# Edits to a minibinder against a DUF3892 domain-containing protein

The target was a DUF3892 domain-containing protein from Verrucomicrobiota.

Target sequence: MARPVHRRTITFAQKAYSYDPHERIESIGGLNSDKSRWKLSQQAAISAIESGTDEFVVVTKERTERIVVVTYAGQKYLKTEHESKGSDSLLALPSS

Starting binder sequence: MSREERDIAEFRRALRELEKVEIPEEMREAFRMMRDIVEDGEGESAEEVRNYRDYARWVLRLAQ

Computed backbone of the complex, before any changes:
């Protein structure tokens, strides 16, 4: 049986200045195991999750944080699986 | 020293400090790849070097 999803580790995020949660992440990116680079817009990453082709994580010292798609007020955005406000690991990643 | 040379030096410094702390093997593998990219000159951009430096520093902050 073929594996269903490609797991990708996020090591950077480009952030936008916005008070809207759905606009705070412009893109995410990282390295594949063969050293090739990947970078996706937030919308493309959402599409990849929803189509079942990719899974994204942020690795911290304590745990691997899975990235999920949430919908609020009709708009989709990415967040870590945890619900903690102001301490989301995705938003805590350094911005270039 | 150029800006890129400074960024590379800062990244190398962070990697030396990371050798002294315990991190998940997945993170250590990622840092190995980043180091190899920078050292082998695999076409990385100045932005990529800054990203690698900043990620390493972020992980160091978490490990302390």
């Amino acid at each position: 049986m073929a594996r269903p999803v490609h797991r990708r580790t996020i090591t950077f995020a480009q952030k936008a200045y916005s008070y809207d949660p759905h606009e705070r992440i412009e893109s995410i990116g990282g390295l594949n195991s063969d050293k090739s680079r990947w970078k996706l817009s937030q919308q493309a990453a959402i599409s990849a999750i929803e189509s079942g082709t990719d899974e994204f994580v942020v690795v911290t010292k304590e745990r691997t944080e899975r990235i999920v798609v949430v919908t609020y007020a009709g708009q989709k955005y990415l967040k870590t699986e945890h619900e903690s406000k102001g301490s989301d690991s995705l938003l805590a990643l350094p911005s270039s | 020293m150029s800006r890129e040379e400074r960024d590379i030096a800062e990244f190398r410094r962070a990697l030396r400090e990371l050798e002294k702390v315990e991190i998940p093997e997945e993170m250590r593998e990622a840092f190995r790849m980043m180091r190899d990219i920078v050292e082998d000159g695999e076409g990385e951009s100045a932005e990529e070097v800054r990203n690698y430096r900043d990620y390493a520093r972020w992980v160091l902050r978490l490990a302390q």

All structures and binding outcomes described here were predicted by computation, and none was measured in an experiment.

## Y to Q at position 55

The starting design served as the current lead. Its Y55, in helix 3, rested against target T11 and L93 and was changed to glutamine. The predicted effect on affinity was highly detrimental. No reliable bound arrangement emerged, possibly because a flexible amide could not replace the broad surface of the ring.

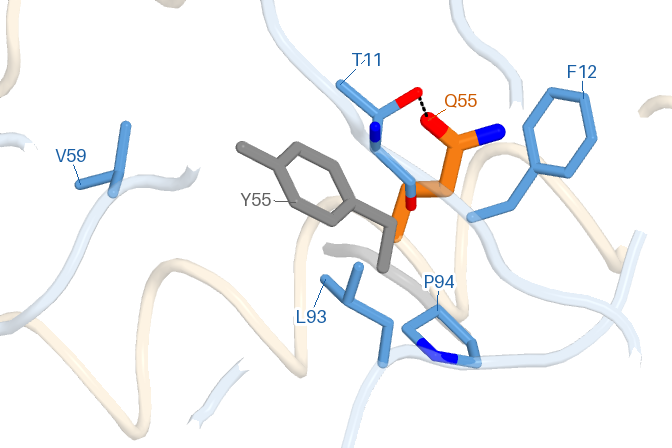
Y to Q at binder position 55, with the old side chain in gray, the new one in orange and target residues, including T11 and L93, in blue. Dashes in these pictures mark polar contacts in a single prediction; the text counts only contacts that most of the models share.

## I to E at position 37

Glutamate replaced I37 in binder helix 2, which lay against target L31, K35 and R37. With this edit in the sequence, computed affinity was much lower, and the binder could not be placed with confidence. Despite the positive charges nearby, the site probably needed a nonpolar group against the leucine and the hydrocarbon stems of lysine and arginine.

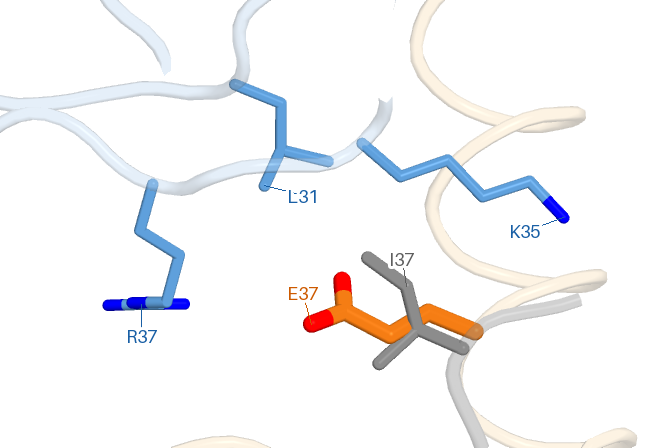
I to E at binder position 37, with target L31, K35 and R37.

## Y to F at position 55

This edit removed only the hydroxyl from binder Y55, the partner of target T11 and L93. When phenylalanine was introduced, the modelled complex was weaker. The ring kept both partners and added target P94, but binder E26 lost touch with target V59, and binder M27 with target T60. The hydroxyl may have influenced how the whole binder sat, although no hydrogen bond to the target was seen for it.

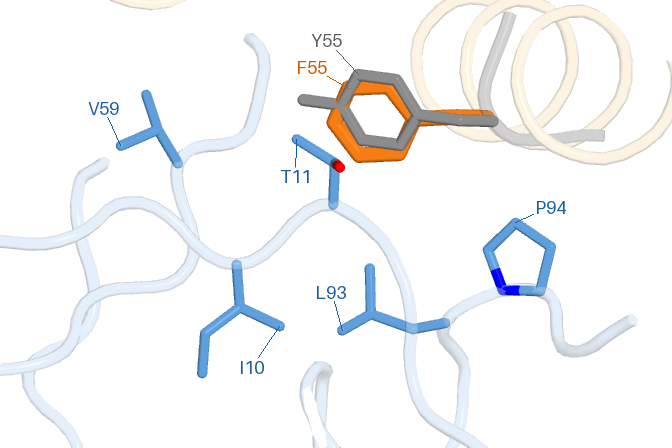
Y to F at binder position 55, with target T11, L93 and P94.

## M to E at position 33

Binder M33, in helix 2, lay across target L31, S33 and K35. Once it was changed to glutamate, the predicted interaction was severely undermined, leaving no trustworthy model of the complex. As at binder position 37, drawing a carboxylate out of water to sit beside target L31 was probably costly.

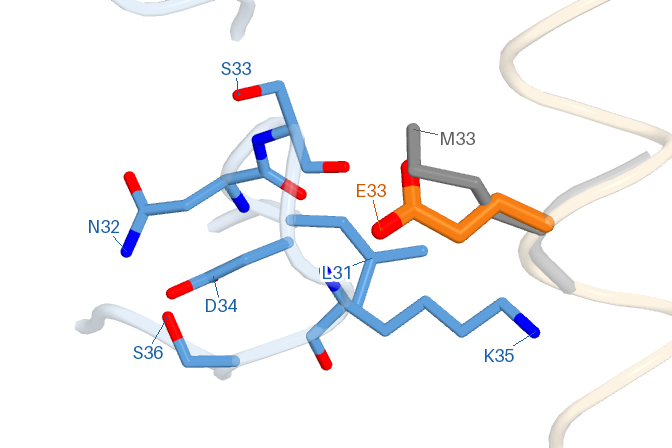
M to E at binder position 33, overlaid on the earlier design's pose, with target L31, S33 and K35.

## P to W at position 24 and E to Q at position 48

Tryptophan replaced binder P24, a loop residue touching target V59 and K61, while glutamine replaced E48, which formed a salt bridge from helix 3 to target R37. In predicted binding, the pair made the binder far inferior to the current lead. Its placement became uncertain. Added bulk, a less rigid loop or the missing charge could each have contributed, and the edits were not tested separately.

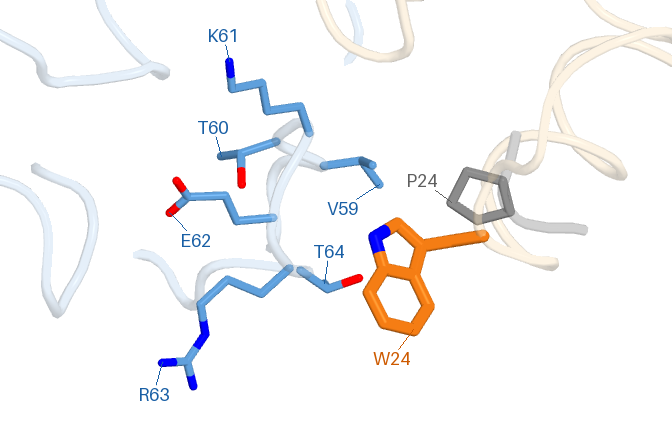
P to W at binder position 24, with target V59, T60 and K61.

## Y to T at position 55

Threonine was modelled in place of binder Y55, whose ring met target T11 and L93, and it appeared to impair binding greatly. No dependable contacts could be assigned. The short side chain probably could not span the gap, and offering a hydroxyl did not compensate.

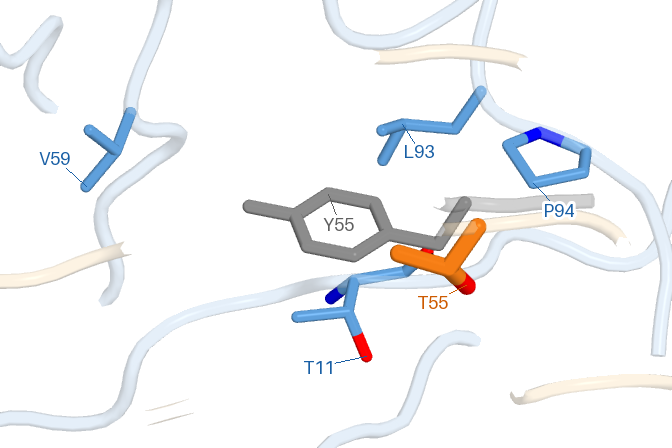
Y to T at binder position 55, with target T11, V59, L93 and P94.

## Y to V at position 55

Valine put a small hydrophobic group where binder Y55 had contacted target T11 and L93. The expected effect on affinity was strongly detrimental, and the binder found no convincing position. Nonpolar character alone seemed insufficient without the reach and flat shape of a ring.

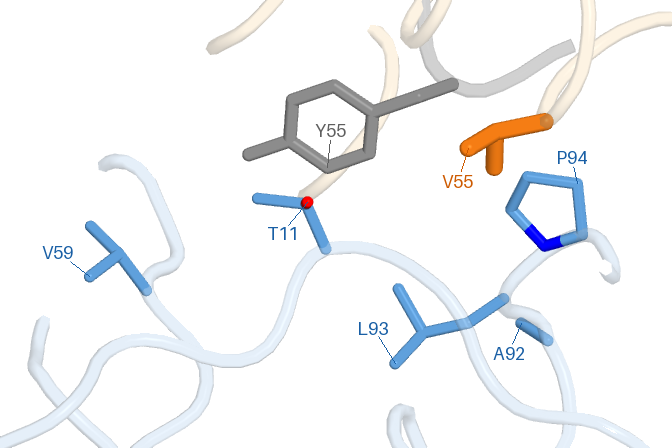
Y to V at binder position 55, with target T11, A92 and L93.

## M to F at position 27 and Y to F at position 52

Two binder residues became phenylalanine: M27 in helix 2, which touched target V59 and T60, and Y52 in helix 3, which only grazed target L31 and R37. With both in the sequence, predicted affinity was much higher, and this variant became the current lead.

Binder F27 kept the methionine's partners, and F52 settled against target L31. The gain came even though binder P24 left target V59 and binder E26 lost its polar links to target R7 and T9. A stiffer side chain at 27 or a less polar ring at 52 might have improved the fit, but neither could be credited alone.

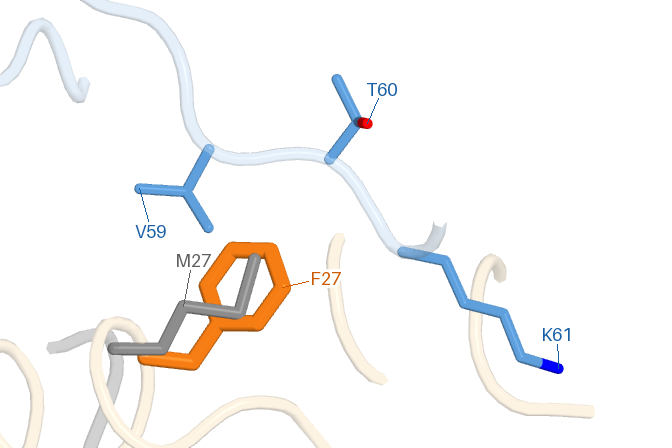
M to F at binder position 27, with target V59, T60 and K61.

## N to E at position 51

Binder N51, in helix 3, leaned on target F12. When glutamate was introduced there, the computed complex was far weaker and its geometry unreliable. A negative charge may have been poorly suited to an aromatic neighbour that accepted a neutral amide.

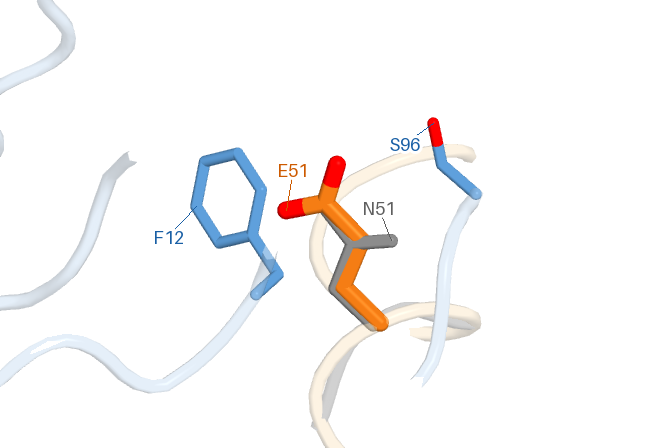
N to E at binder position 51, overlaid on the earlier design's pose, with target F12 and S96.

## F to M at position 27 and E to K at position 47

Binder F27, against target V59 and T60, reverted to methionine, and lysine replaced E47 in helix 3, which hydrogen-bonded to target S96. Once these edits were made, the modelled interaction was undermined.

Binder M27 touched only target V59, and K47 stayed against target S96 without the hydrogen bond. Other contacts shifted both ways: binder E26 regained its salt bridge to target R7, for example, while binder E48 no longer packed against target R37. Either edit could have caused the decline.

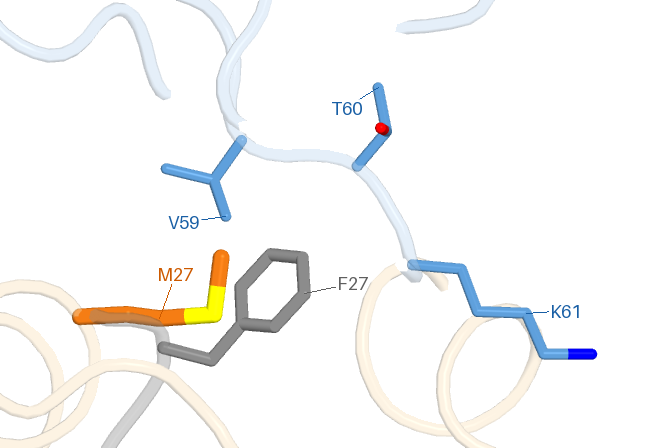
F to M at binder position 27, with target V59, T60 and K61.

## F to N at position 27

The small, polar asparagine replaced binder F27, which covered target V59 and T60. In terms of binding, this was predicted to make the binder superior to the current lead, and the edit was carried forward.

Binder N27 touched only target V59, but P24 returned to that valine, E26 recovered its hydrogen bond to target T9, and M33 reached target N32. A smaller residue may have let this part of the binder settle more favorably.

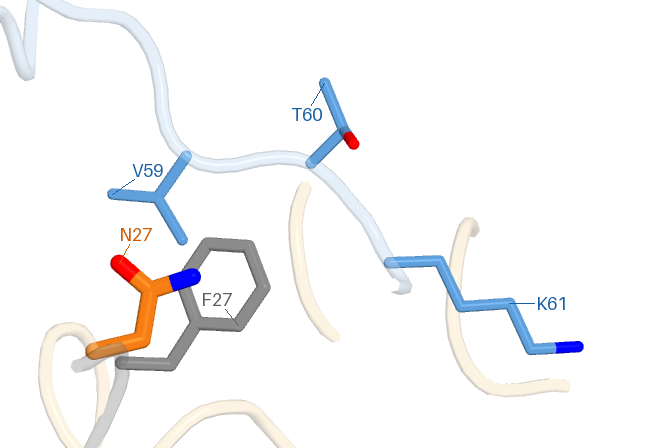
F to N at binder position 27, with target V59, T60 and K61.

## M to Q at position 33 and I to P at position 37

Binder M33, against target L31, N32, S33 and K35, became glutamine, and binder I37, against target L31, K35 and R37, became proline. Modelled together, the edits appeared to impair binding severely, and no credible complex resulted. Glutamine added polarity, while proline lacks the backbone hydrogen that helices use for bonding and may have distorted helix 2. Their shares of the loss were unknown.

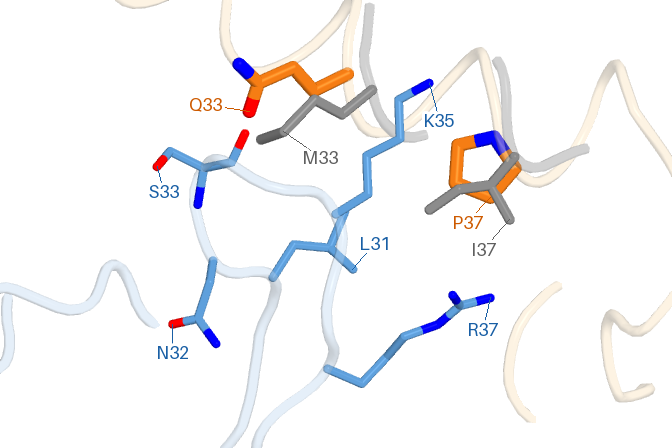
M to Q at binder position 33 and I to P at position 37, overlaid on the earlier design's pose, with target L31, K35 and R37.

## A to I at position 30

Binder A30, in helix 2, had no consistent contact with the target and was changed to isoleucine. The predicted effect on affinity was beneficial, so this variant became the current lead. Binder I30 reached target T9 and T11. Threonine carries a methyl group as well as a hydroxyl, and the larger side chain probably filled unused space over this partly nonpolar strand surface.

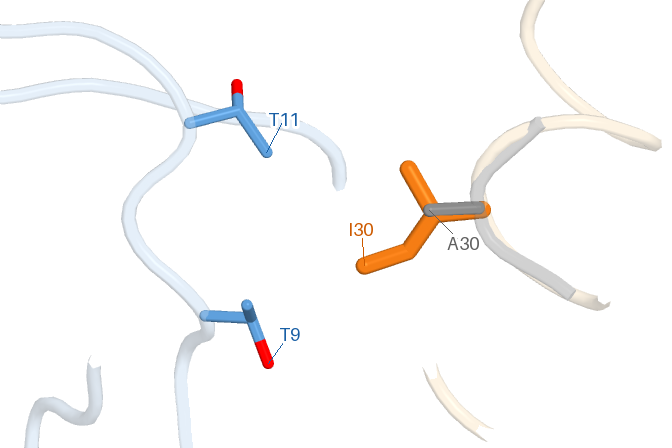
A to I at binder position 30, with target T9 and T11.

## N to M at position 27

Binder N27, beside target V59, was returned to the original methionine. With it in the sequence, expected affinity was much lower. Binder M27 touched both target V59 and T60, while binder L62 lost its contact with that threonine. Methionine may have disturbed the neighbouring packing, although these small shifts hardly explained so large a drop.

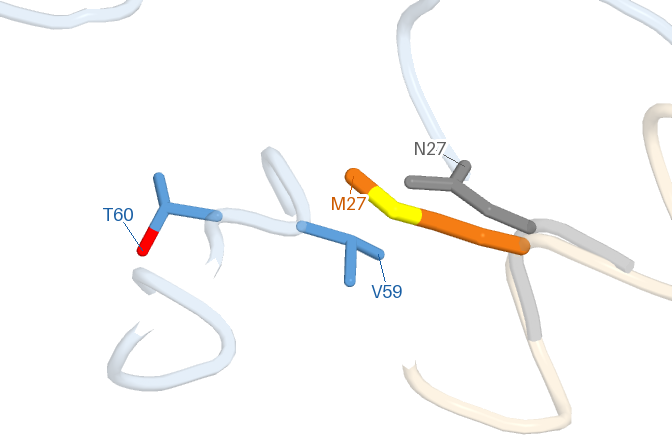
N to M at binder position 27, with target V59 and T60.

## N to I at position 51

Isoleucine replaced binder N51, the neighbour of target F12. When it was introduced, the predicted complex was about as tight as before, and the edit was not kept. Binder I51 touched target F12 and also S96. The site seemed to tolerate either neutral residue, unlike glutamate, and the extra contact brought no evident advantage.

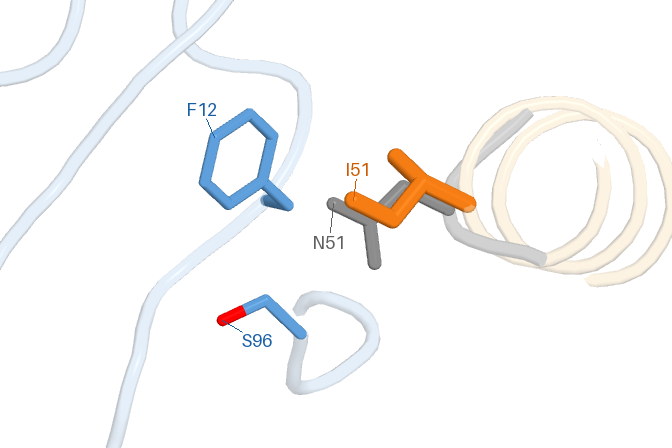
N to I at binder position 51, with target F12 and S96.

## E to M at position 4

Binder E4, in helix 1, made no lasting contact with the target. Once it became methionine, the computed interaction was essentially preserved, and the current lead stayed. Binder M4 also lay away from the interface, which probably explained the tolerance. Binder E42 lost a salt bridge to target K35 and a backbone hydrogen bond to target R37 at no apparent cost.

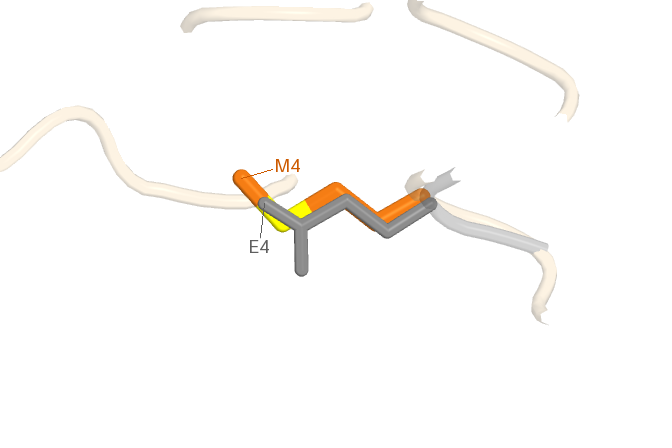
E to M at binder position 4, with no target residue near enough to be drawn.

## N to F at position 27 and N to I at position 51

Phenylalanine replaced binder N27, against target V59, and isoleucine replaced binder N51, against target F12. In predicted binding, the pair left the binder on par with the current lead, and neither was retained.

Binder F27 added target T60, I51 stayed on target F12, and L62 gained a backbone hydrogen bond to target K61. Meanwhile, binder P24 left target V59, and binder E26 and I30 lost their links to target T9. Gains and losses may have cancelled, so asparagine's earlier advantage over phenylalanine perhaps depended on the surrounding sequence.

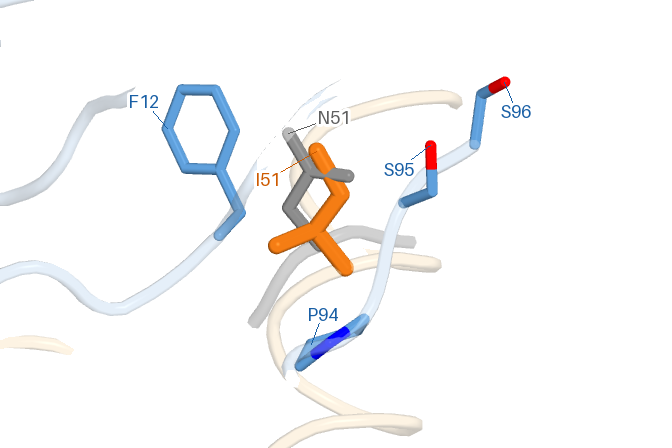
N to I at binder position 51, with target F12, P94, S95 and S96.

## G to A at position 43

Binder G43, in a loop, only brushed target R37. Alanine was modelled there and appeared to leave binding about the same, so it was not adopted. Its own contact remained marginal. Binder E44 gained packing and a salt bridge with target R37, perhaps offsetting the loss of binder E48's packing there and of binder E42's salt bridge to target K35.

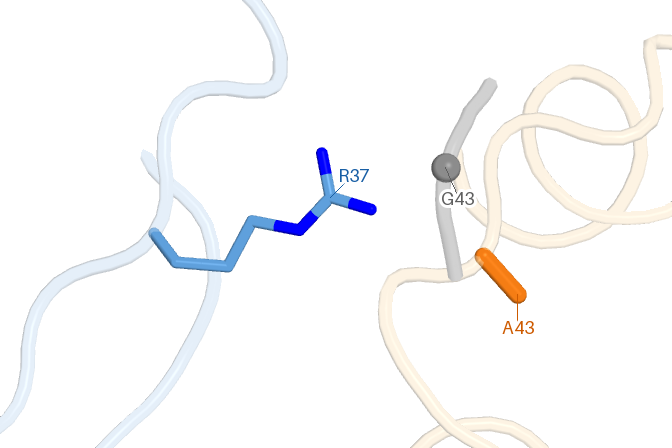
G to A at binder position 43, with the old binder overlaid on the new pose beside target R37.

## Y to N at position 55

Asparagine took the place of binder Y55, against target T11 and L93. The computed effect on affinity was highly detrimental. Binder N55 touched target T11 and P94 and hydrogen-bonded to the threonine's backbone, but it did not reach target L93. Binder N27 and W58 gained contacts, while P24 and E26 lost some. The new hydrogen bonds apparently could not repay the loss of the aromatic ring.

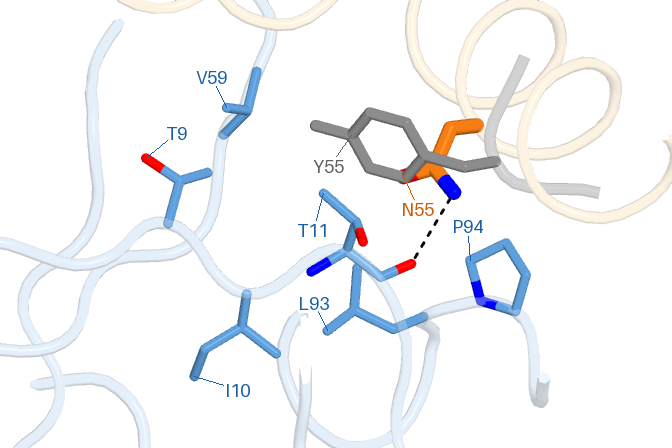
Y to N at binder position 55, with target T11, L93 and P94.

## The final design

The best design overall carried M to N at position 27, A to I at position 30 and Y to F at position 52. It was predicted to bind far better than the start, with a confidently modelled interface.

Final binder sequence: MSREERDIAEFRRALRELEKVEIPEENREIFRMMRDIVEDGEGESAEEVRNFRDYARWVLRLAQ

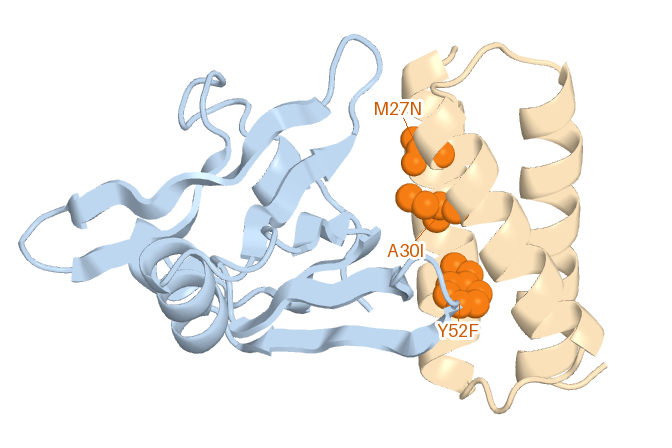
The whole final complex, with the target in pale blue, the binder in pale orange and the side chains that differ from the start as orange spheres.

## What this target wanted from a binder

The predictions favored nonpolar side chains along binder helix 2: I30 over target T9 and T11, and M33 and I37 around target L31, which binder M34 and F52 also touched. In helix 3 they favored tyrosine at position 55, against target T11 and L93. Phenylalanine there was worse, and every nonaromatic replacement tried was far worse.

At binder position 27, asparagine was favored, with phenylalanine competitive in one combination, and position 51 accepted asparagine or isoleucine. Binder W58 lay against target L93 and P94, while acidic binder residues E26, D36, E42 and E48 paired with target R7, K35 and R37, although none of these was edited alone.

The predictions argued against glutamate at binder positions 33, 37 and 51, methionine at 27 and any loss of the ring at 55. Proline at 37 and tryptophan at 24 also looked risky, though each was tested only alongside another edit.